Shaping a helical minibinder to a bacterial CYTH domain

A binder for this site on a bacterial CYTH domain-containing protein faced a mixed chemical problem. Aliphatic and aromatic side chains, spread over strands, loops and a helix, lay beside acidic residues, and covering nonpolar surface pays only if the nearby polar groups keep their water or find new partners. Nothing was assayed, and all the structures and effects on binding described here were predicted by a model.

The target sequence was: MPLEIERKYLVTGMEWKQSASKPVRLCQKYIPLAAEQKGVIRIRIAGEKAFLTLKTPQVGISRGEFEYEIPPKDAEELMETFCPGHAVDKLRYIVEYEGKKWEIDEFLGSHAGLILAEIELSDAEESFAVPPWIGKEVSGDFHYSNSYLAGHPK

The starting minibinder, 63 residues long, was: MSSAEEIKELEERRKEVRKKIRELLEFIMNTKDAEEQEKAIQEIIDLFKELREIREEEERLAQ

Computed backbone of the complex, before any changes:
Amino acid sequence: MPLEIERKYLVTGMEWKQSASKPVRLCQKYIPLAAEQKGVIRIRIAGEKAFLTLKTPQVGISRGEFEYEIPPKDAEELMETFCPGHAVDKLRYIVEYEGKKWEIDEFLGSHAGLILAEIELSDAEESFAVPPWIGKEVSGDFHYSNSYLAGHPK
Amino acid sequence: MSSAEEIKELEERRKEVRKKIRELLEFIMNTKDAEEQEKAIQEIIDLFKELREIREEEERLAQ
């Protein structure tokens, strides 16, 4: 089973932008599931590409992730047909720090002002250097999950 | 069977798989039973594996 293992943090400054890639705009919506179903079904438009993603329930900082690229027109149709909730809209930057790739998400729209950083790990115990712009760890806090944010626009 | 015919068959199979995925998403949206949703999610995961196999075979035929 392909695993996503990641840690998530609040970002406490803007210094990271000096070394950041050009951003990719991510717009994503969720297919509603029963309350007991802790997995995720997501449609994401990422620049000129689009994806259908399934995530299994989270265990610690890991979960199964199955992602398939789909035509953007299909993604738009799926969003209109199956995703009645609000979109999460954000800019994703890549920053390399001490040999590790960090994904920095600058939220737009209803969550504007929120900036989150994520680092993908090869295993849950992997160590890594922490950049100076990294703040409080929010891994495992579902209030900072994209699916929660989509369901709770501000 | 020629490579062109094999590629055409893979494209038709991809269309069938995409159609099945859409039908399963429609079922998931219209049910409130978590166990039925889990079964449909598992079917979609299996269909993703099939889409990956189709892509791998297309790449093999294209070299």

The binder met the site with two helices. Each mutant was made from, and compared with, the best design so far, here called the incumbent. All substitutions were in the binder.

The first mutant carried L51R, in helix 2, where the leucine had rested against the target's Tyr68. The predicted effect was favorable for binding, and the mutant became the incumbent. Arg51 formed a hydrogen bond to the backbone of target Glu69, suggesting that a long donor could reach a partner unavailable to leucine. Other contacts shifted too: binder Arg18 gained a salt bridge to target Asp74, while binder Phe48 drew away from target Leu54 and Phe66.

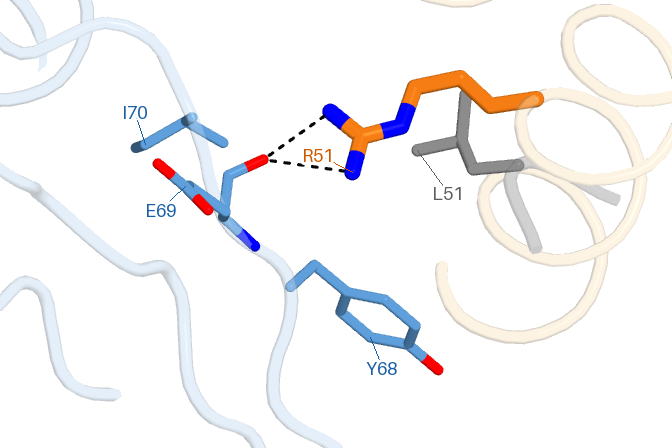
L51R is shown with the old side chain in gray, the new one in orange, and target Tyr68, Glu69 and Ile70 in blue. Throughout, dashed lines are the polar contacts of just the one model drawn; some don't hold up in repeat predictions, and the text doesn't count them.

The next mutant combined R22Q, I41L and F48Y. Binder Arg22 had touched target Phe82, binder Ile41 the target's own Ile41, and binder Phe48 the target's Tyr68 and Ile70. Predicted affinity stood far below that of the incumbent. The mutant could not be placed reliably on the target, so its contacts offered no explanation.

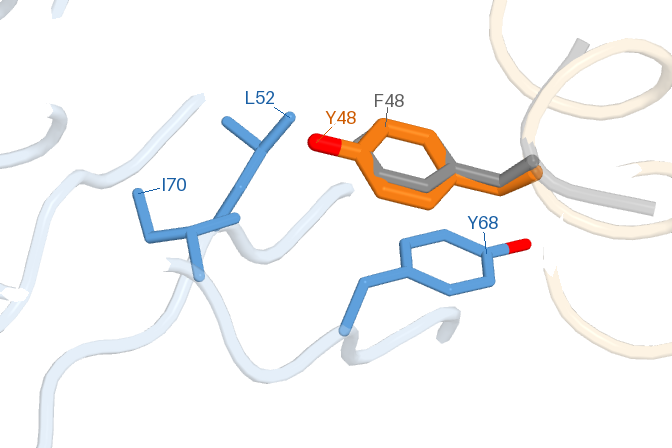
F48Y is shown beside target Leu52, Tyr68 and Ile70.

R22K, M29R and A34G followed together. On the target, the arginine had contacted Phe82, the methionine Phe82 and Pro84, and the alanine Glu36 and Gln37. Modelling suggested much poorer binding. Binder Lys22 formed a salt bridge with target Glu77, but binder Arg29 kept only the Phe82 contact, and binder Gly34 merely grazed the target loop. A charge beside nonpolar residues and a flexible glycine within a helix may both have been costly.

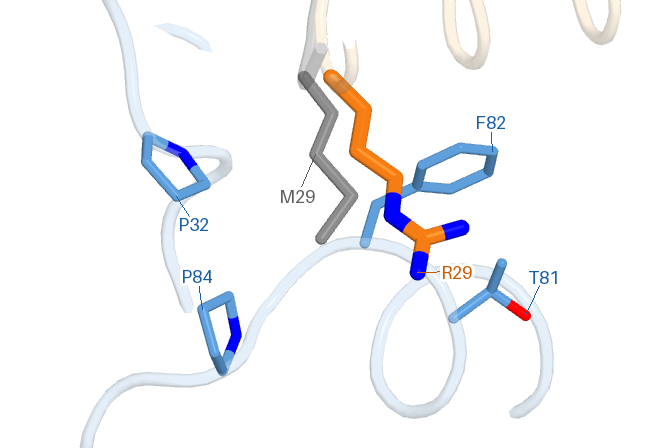
M29R is shown with target Pro32, Thr81, Phe82 and Pro84.

Another mutant joined L25M, E26W and I41W. The leucine had sat among target Ile31, Leu52, Leu78 and Phe82, the glutamate against target Phe82, and the isoleucine against target Ile41. Its predicted engagement with the target faded sharply. No dependable bound arrangement emerged; two tryptophans may have crowded the interface, although neither was tested alone.

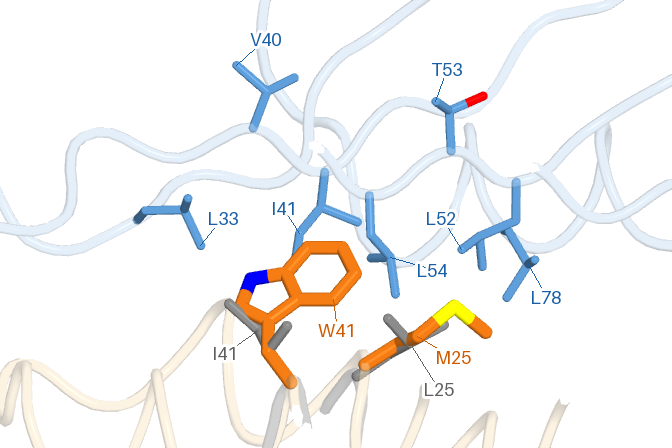
L25M and I41W are shown with the mutant laid onto the incumbent's pose, near target Leu33, Ile41, Leu52, Leu54 and Leu78.

I41L was then made alone, at the helix 2 position facing target Ile41. It was expected to weaken binding greatly. The leucine touched the same target residue, so the contacts did not explain the loss. Since the two side chains are isomers, the position appeared sensitive to shape, and this substitution might have sufficed to undermine the earlier mutant containing it.

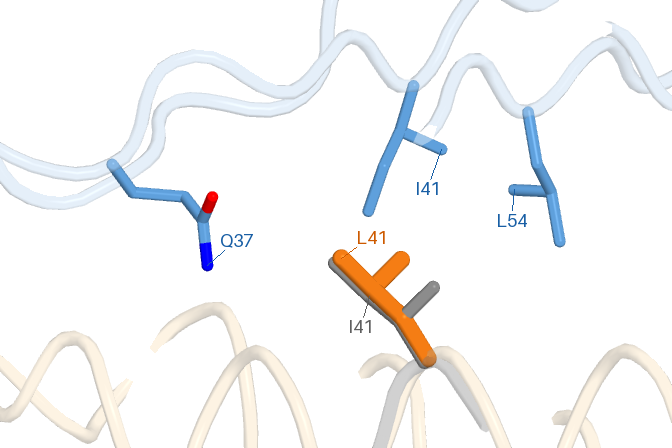
I41L is shown beside target Gln37, Ile41 and Leu54.

R18K, L25M and I44G came next. Binder Arg18 had formed salt bridges with target Asp74 and Glu77, binder Leu25 had occupied the nonpolar cluster around target Leu78, and binder Ile44 had just reached target Leu54. The computed effect was strongly unfavorable for binding. The bound position was uncertain, though glycine could have loosened helix 2, and methionine could have fitted the cluster less well.

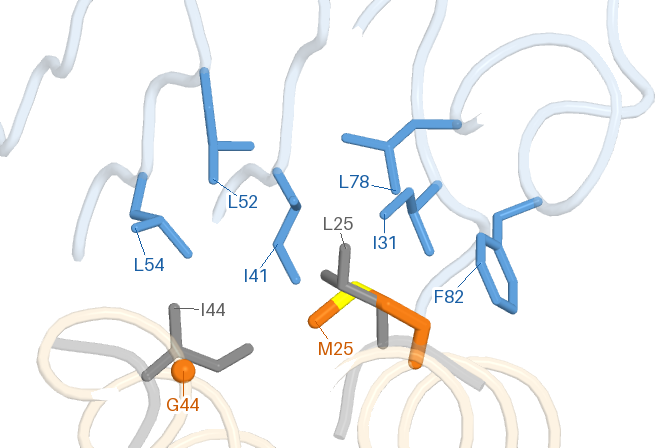
L25M and I44G are shown among target Ile31, Ile41, Leu52, Leu54, Leu78 and Phe82.

M29T, Q37M and I45Y were introduced together. The methionine had covered target Phe82 and Pro84, and the isoleucine target Leu54 and Phe66; the glutamine had lain along target Leu33 and Ala34, hydrogen bonding to the latter's backbone. Modelled affinity fell far below the incumbent's. No trustworthy complex was obtained, but a methionine side chain cannot replace that hydrogen bond, which was one possible cost.

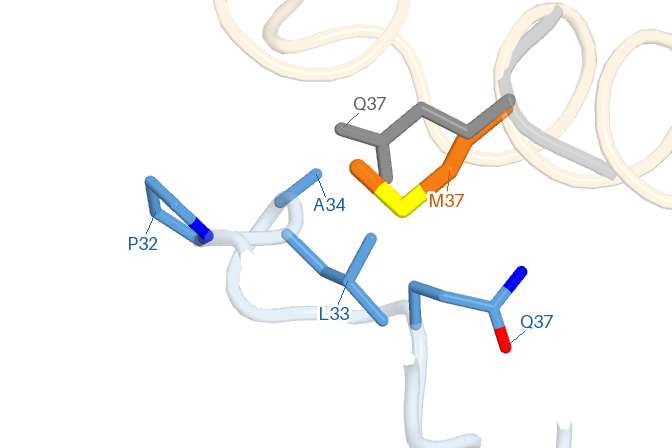
Q37M is shown with the mutant superimposed on the incumbent's pose, beside target Pro32, Leu33, Ala34 and Gln37.

The following mutant carried M29E, E38P and F48E. On the target, the methionine had met Phe82 and Pro84, the glutamate had brushed Gln37, and the phenylalanine had met Tyr68 and Ile70. The calculation pointed to much poorer binding. It gave no reliable placement, but carboxylates at nonpolar contacts and a proline within helix 2 were all plausible liabilities.

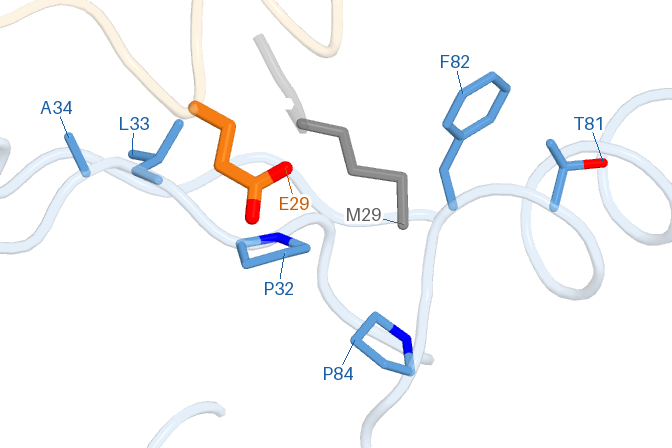
M29E is shown near target Pro32, Leu33, Phe82 and Pro84.

F48I alone replaced the helix 2 ring that lay against target Tyr68 and Ile70. In the model, engagement with the target weakened. The isoleucine kept its contact with Tyr68 but not with Ile70, and packing gained elsewhere did not compensate. A shorter, branched side chain probably could not span the surface covered by the ring.

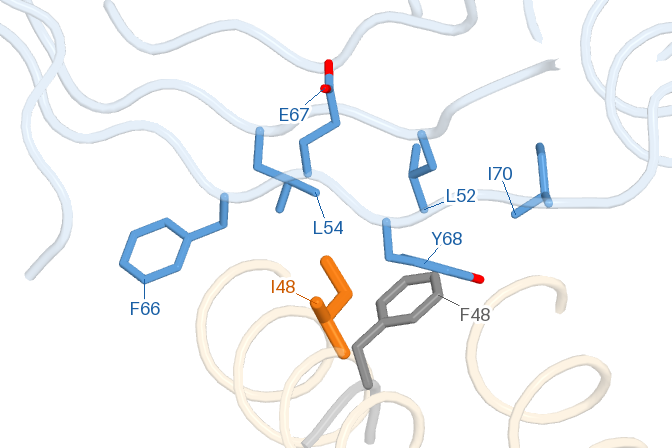
F48I is shown with target Leu52, Leu54, Phe66, Glu67, Tyr68 and Ile70.

F48I was next combined with R18F and R22L, replacing helix 1 arginines that had respectively paired with target Asp74 and Glu77 and leaned on target Phe82. The set was expected to weaken binding greatly. Binder Phe18 touched target Asp74 and Leu78, binder Leu22 also met Leu78, and binder Ile48 reached only target Tyr68. Meanwhile binder Leu25 lost target Leu78, binder Met29 lost target Pro84, and binder Arg51 lost its hydrogen bond, suggesting that the helices had shifted unfavorably.

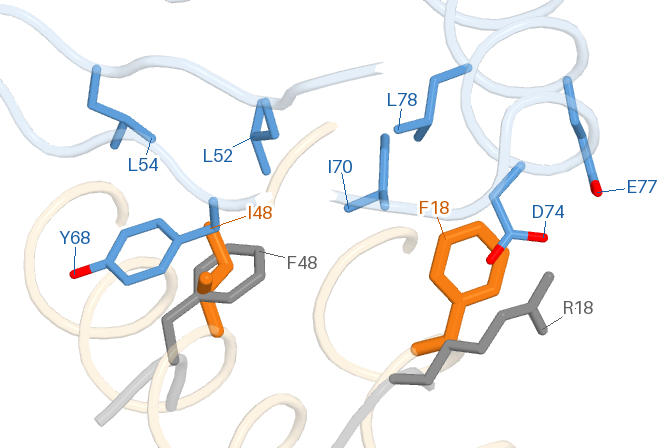
F48I and R18F are shown near target Tyr68, Ile70, Asp74, Glu77 and Leu78.

R51Q changed the residue that bonded to the backbone of target Glu69. Its predicted effect was strongly unfavorable for binding. The glutamine instead packed against and hydrogen bonded to target Tyr68, and binder Phe48 moved from target Ile70 to Leu54. As both leucine and glutamine fared worse than arginine, the position seemed to reward reach, positive charge or both.

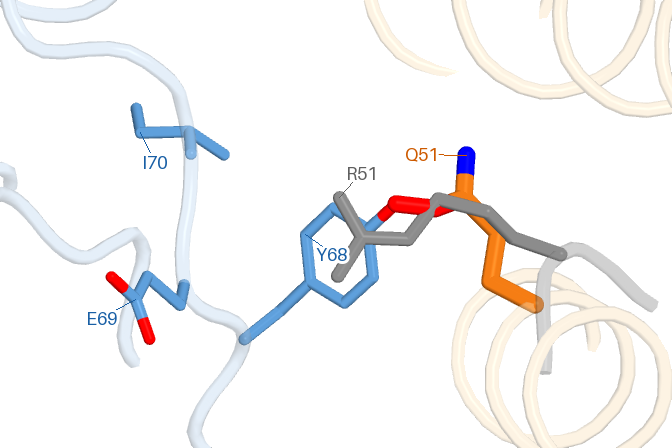
R51Q is shown beside target Tyr68, Glu69 and Ile70.

I41M, I44V and F48Y altered helix 2 residues that had respectively touched target Ile41, skimmed target Leu54, and covered target Tyr68 and Ile70. Predicted affinity stood below that of the incumbent. The methionine and valine both packed against target Leu54 and the tyrosine added target Leu52, but binder Arg51 lost its backbone hydrogen bond. That loss may have outweighed the added packing.

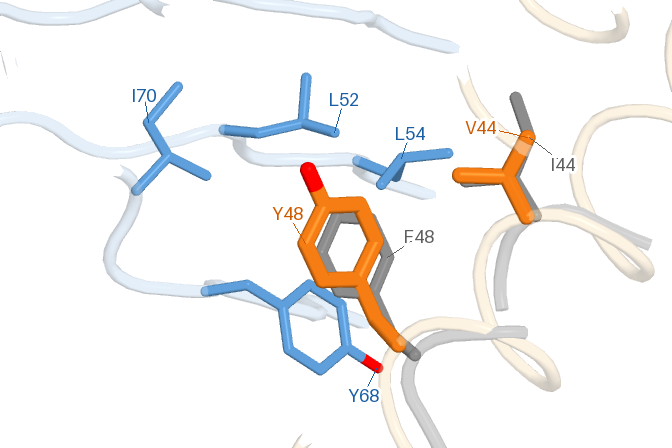
F48Y and I44V are shown with target Leu52, Leu54, Tyr68 and Ile70.

M29F replaced the helix 1 methionine lying on target Phe82 and Pro84. Modelling suggested better binding, and this mutant, which retained L51R, became the incumbent. The phenylalanine kept both contacts and added target Pro32. A broad, rigid ring probably suited this patch of prolines and phenylalanine better than a flexible chain did.

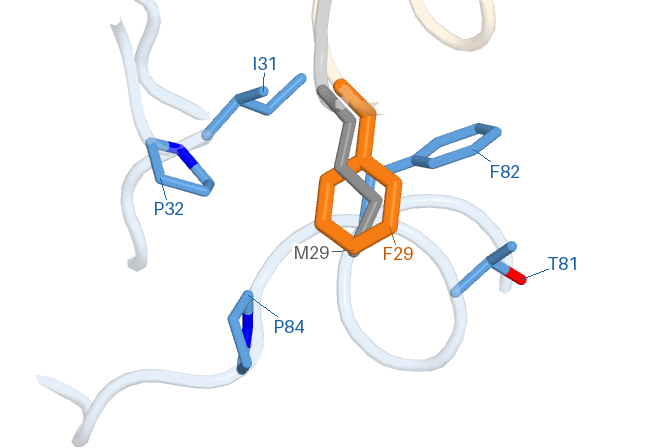
M29F is shown among target Ile31, Pro32, Thr81, Phe82 and Pro84.

R14E reversed the charge of a helix 1 residue that had no persistent contact with the target. Predicted engagement remained about steady, and the incumbent was kept. The glutamate only grazed target Tyr68, while binder Phe48 gained target Glu67 and binder Arg18 lost its salt bridge to target Asp74. These changes presumably mattered little or offset one another.

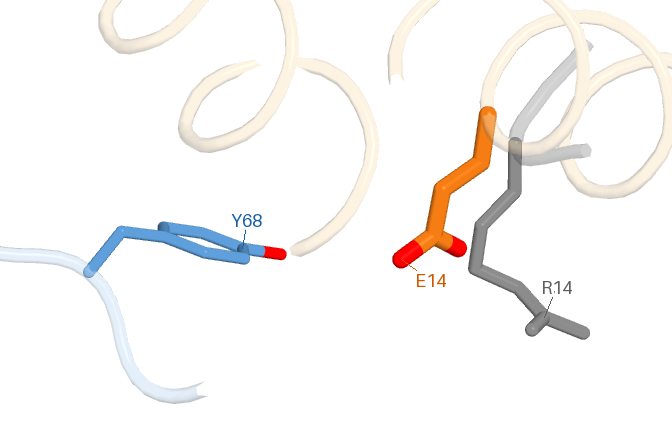
R14E is shown near target Tyr68.

R14E was then joined by R18F and I41M, where the arginine had paired with target Asp74 and the isoleucine had touched only target Ile41. The combination was expected to improve binding, and all three substitutions entered the incumbent. Binder Phe18 lay against target Tyr68, Ile70 and Asp74, and binder Met41 reached target Leu33, Gln37, Gly39, Ile41 and Leu54, while binder Glu14 remained peripheral. Since R14E alone had been neutral, the wider packing was the likelier cause, though it could not be apportioned. R18F and I41M had each appeared in a poorer mutant, but those also replaced binder Phe48 and lost the Arg51 hydrogen bond, so context apparently mattered.

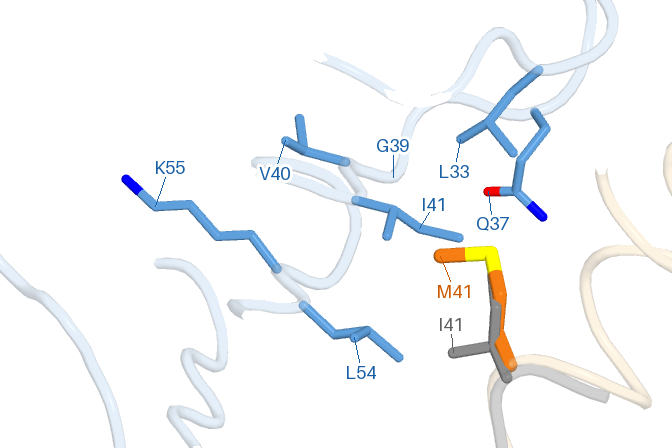
I41M is shown among target Leu33, Gln37, Gly39, Ile41 and Leu54.

V17I enlarged a helix 1 residue in marginal contact with target Tyr68. The computed effect was about neutral for binding, and the substitution was not retained. The isoleucine found no stable partner on the target, so its extra carbon probably had little to contribute.

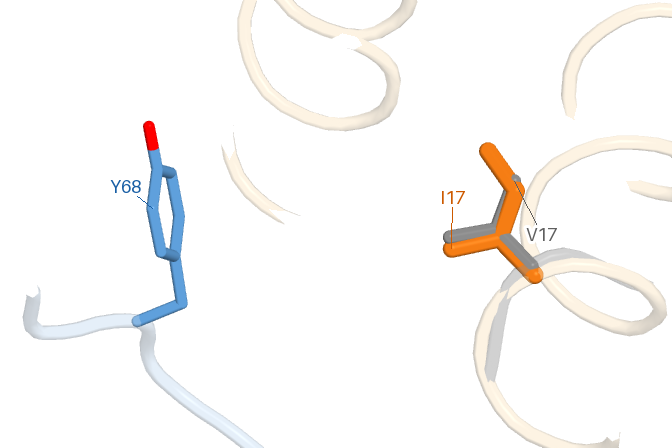
V17I is shown near target Tyr68.

F29Y added a hydroxyl to the ring resting on target Pro32, Phe82 and Pro84. Predicted affinity stood roughly level with that of the incumbent, which was kept. The tyrosine made the same contacts, implying that the ring did the work and the hydroxyl was tolerated.

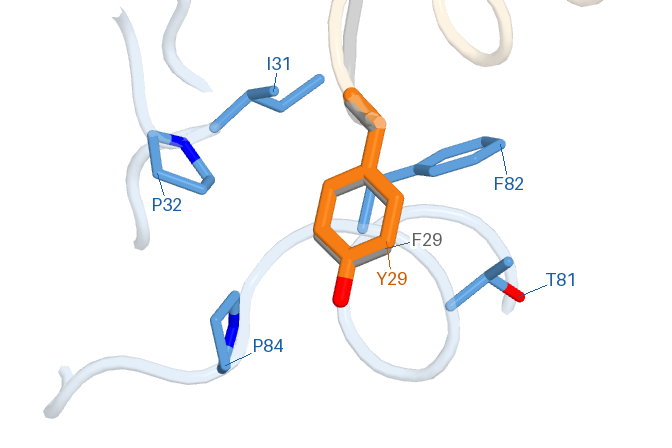
F29Y is shown among target Ile31, Pro32, Thr81, Phe82 and Pro84.

The best design overall carried R14E, R18F, M29F, I41M and L51R. It was predicted to bind far better than the starting design, and its interface was modelled with confidence.

Its sequence was: MSSAEEIKELEEREKEVFKKIRELLEFIFNTKDAEEQEKAMQEIIDLFKERREIREEEERLAQ

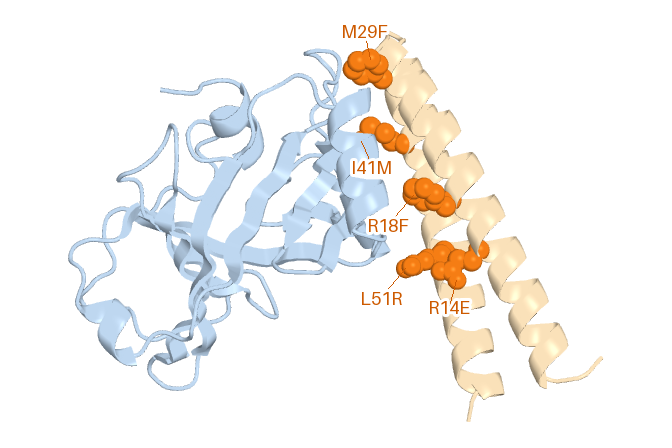
The whole final complex is shown with the target in pale blue, the binder in pale orange, and the side chains that differ from the start as orange spheres.

Taken together, the predictions favored a broad nonpolar face supported by hydrogen bonds to the target backbone. Single substitutions gave the clearest preferences: an aromatic ring at binder position 29 against target Pro32, Phe82 and Pro84; phenylalanine at 48 over the target strands; and arginine at 51, reaching the backbone of target Glu69. Phenylalanine at binder position 18 and methionine at 41 were favored in combination. Binder Leu25 in the nonpolar cluster, Arg22 paired with target Glu77, and binder Gln37 bonded to the backbone of target Ala34 also carried the interface, although none was varied alone. The predictions argued against leucine at 41, isoleucine at 48 and glutamine at 51 and, less certainly because they came only in combinations, against charges at 29 or 48, tryptophans at 26 and 41, and glycine or proline within helix 2.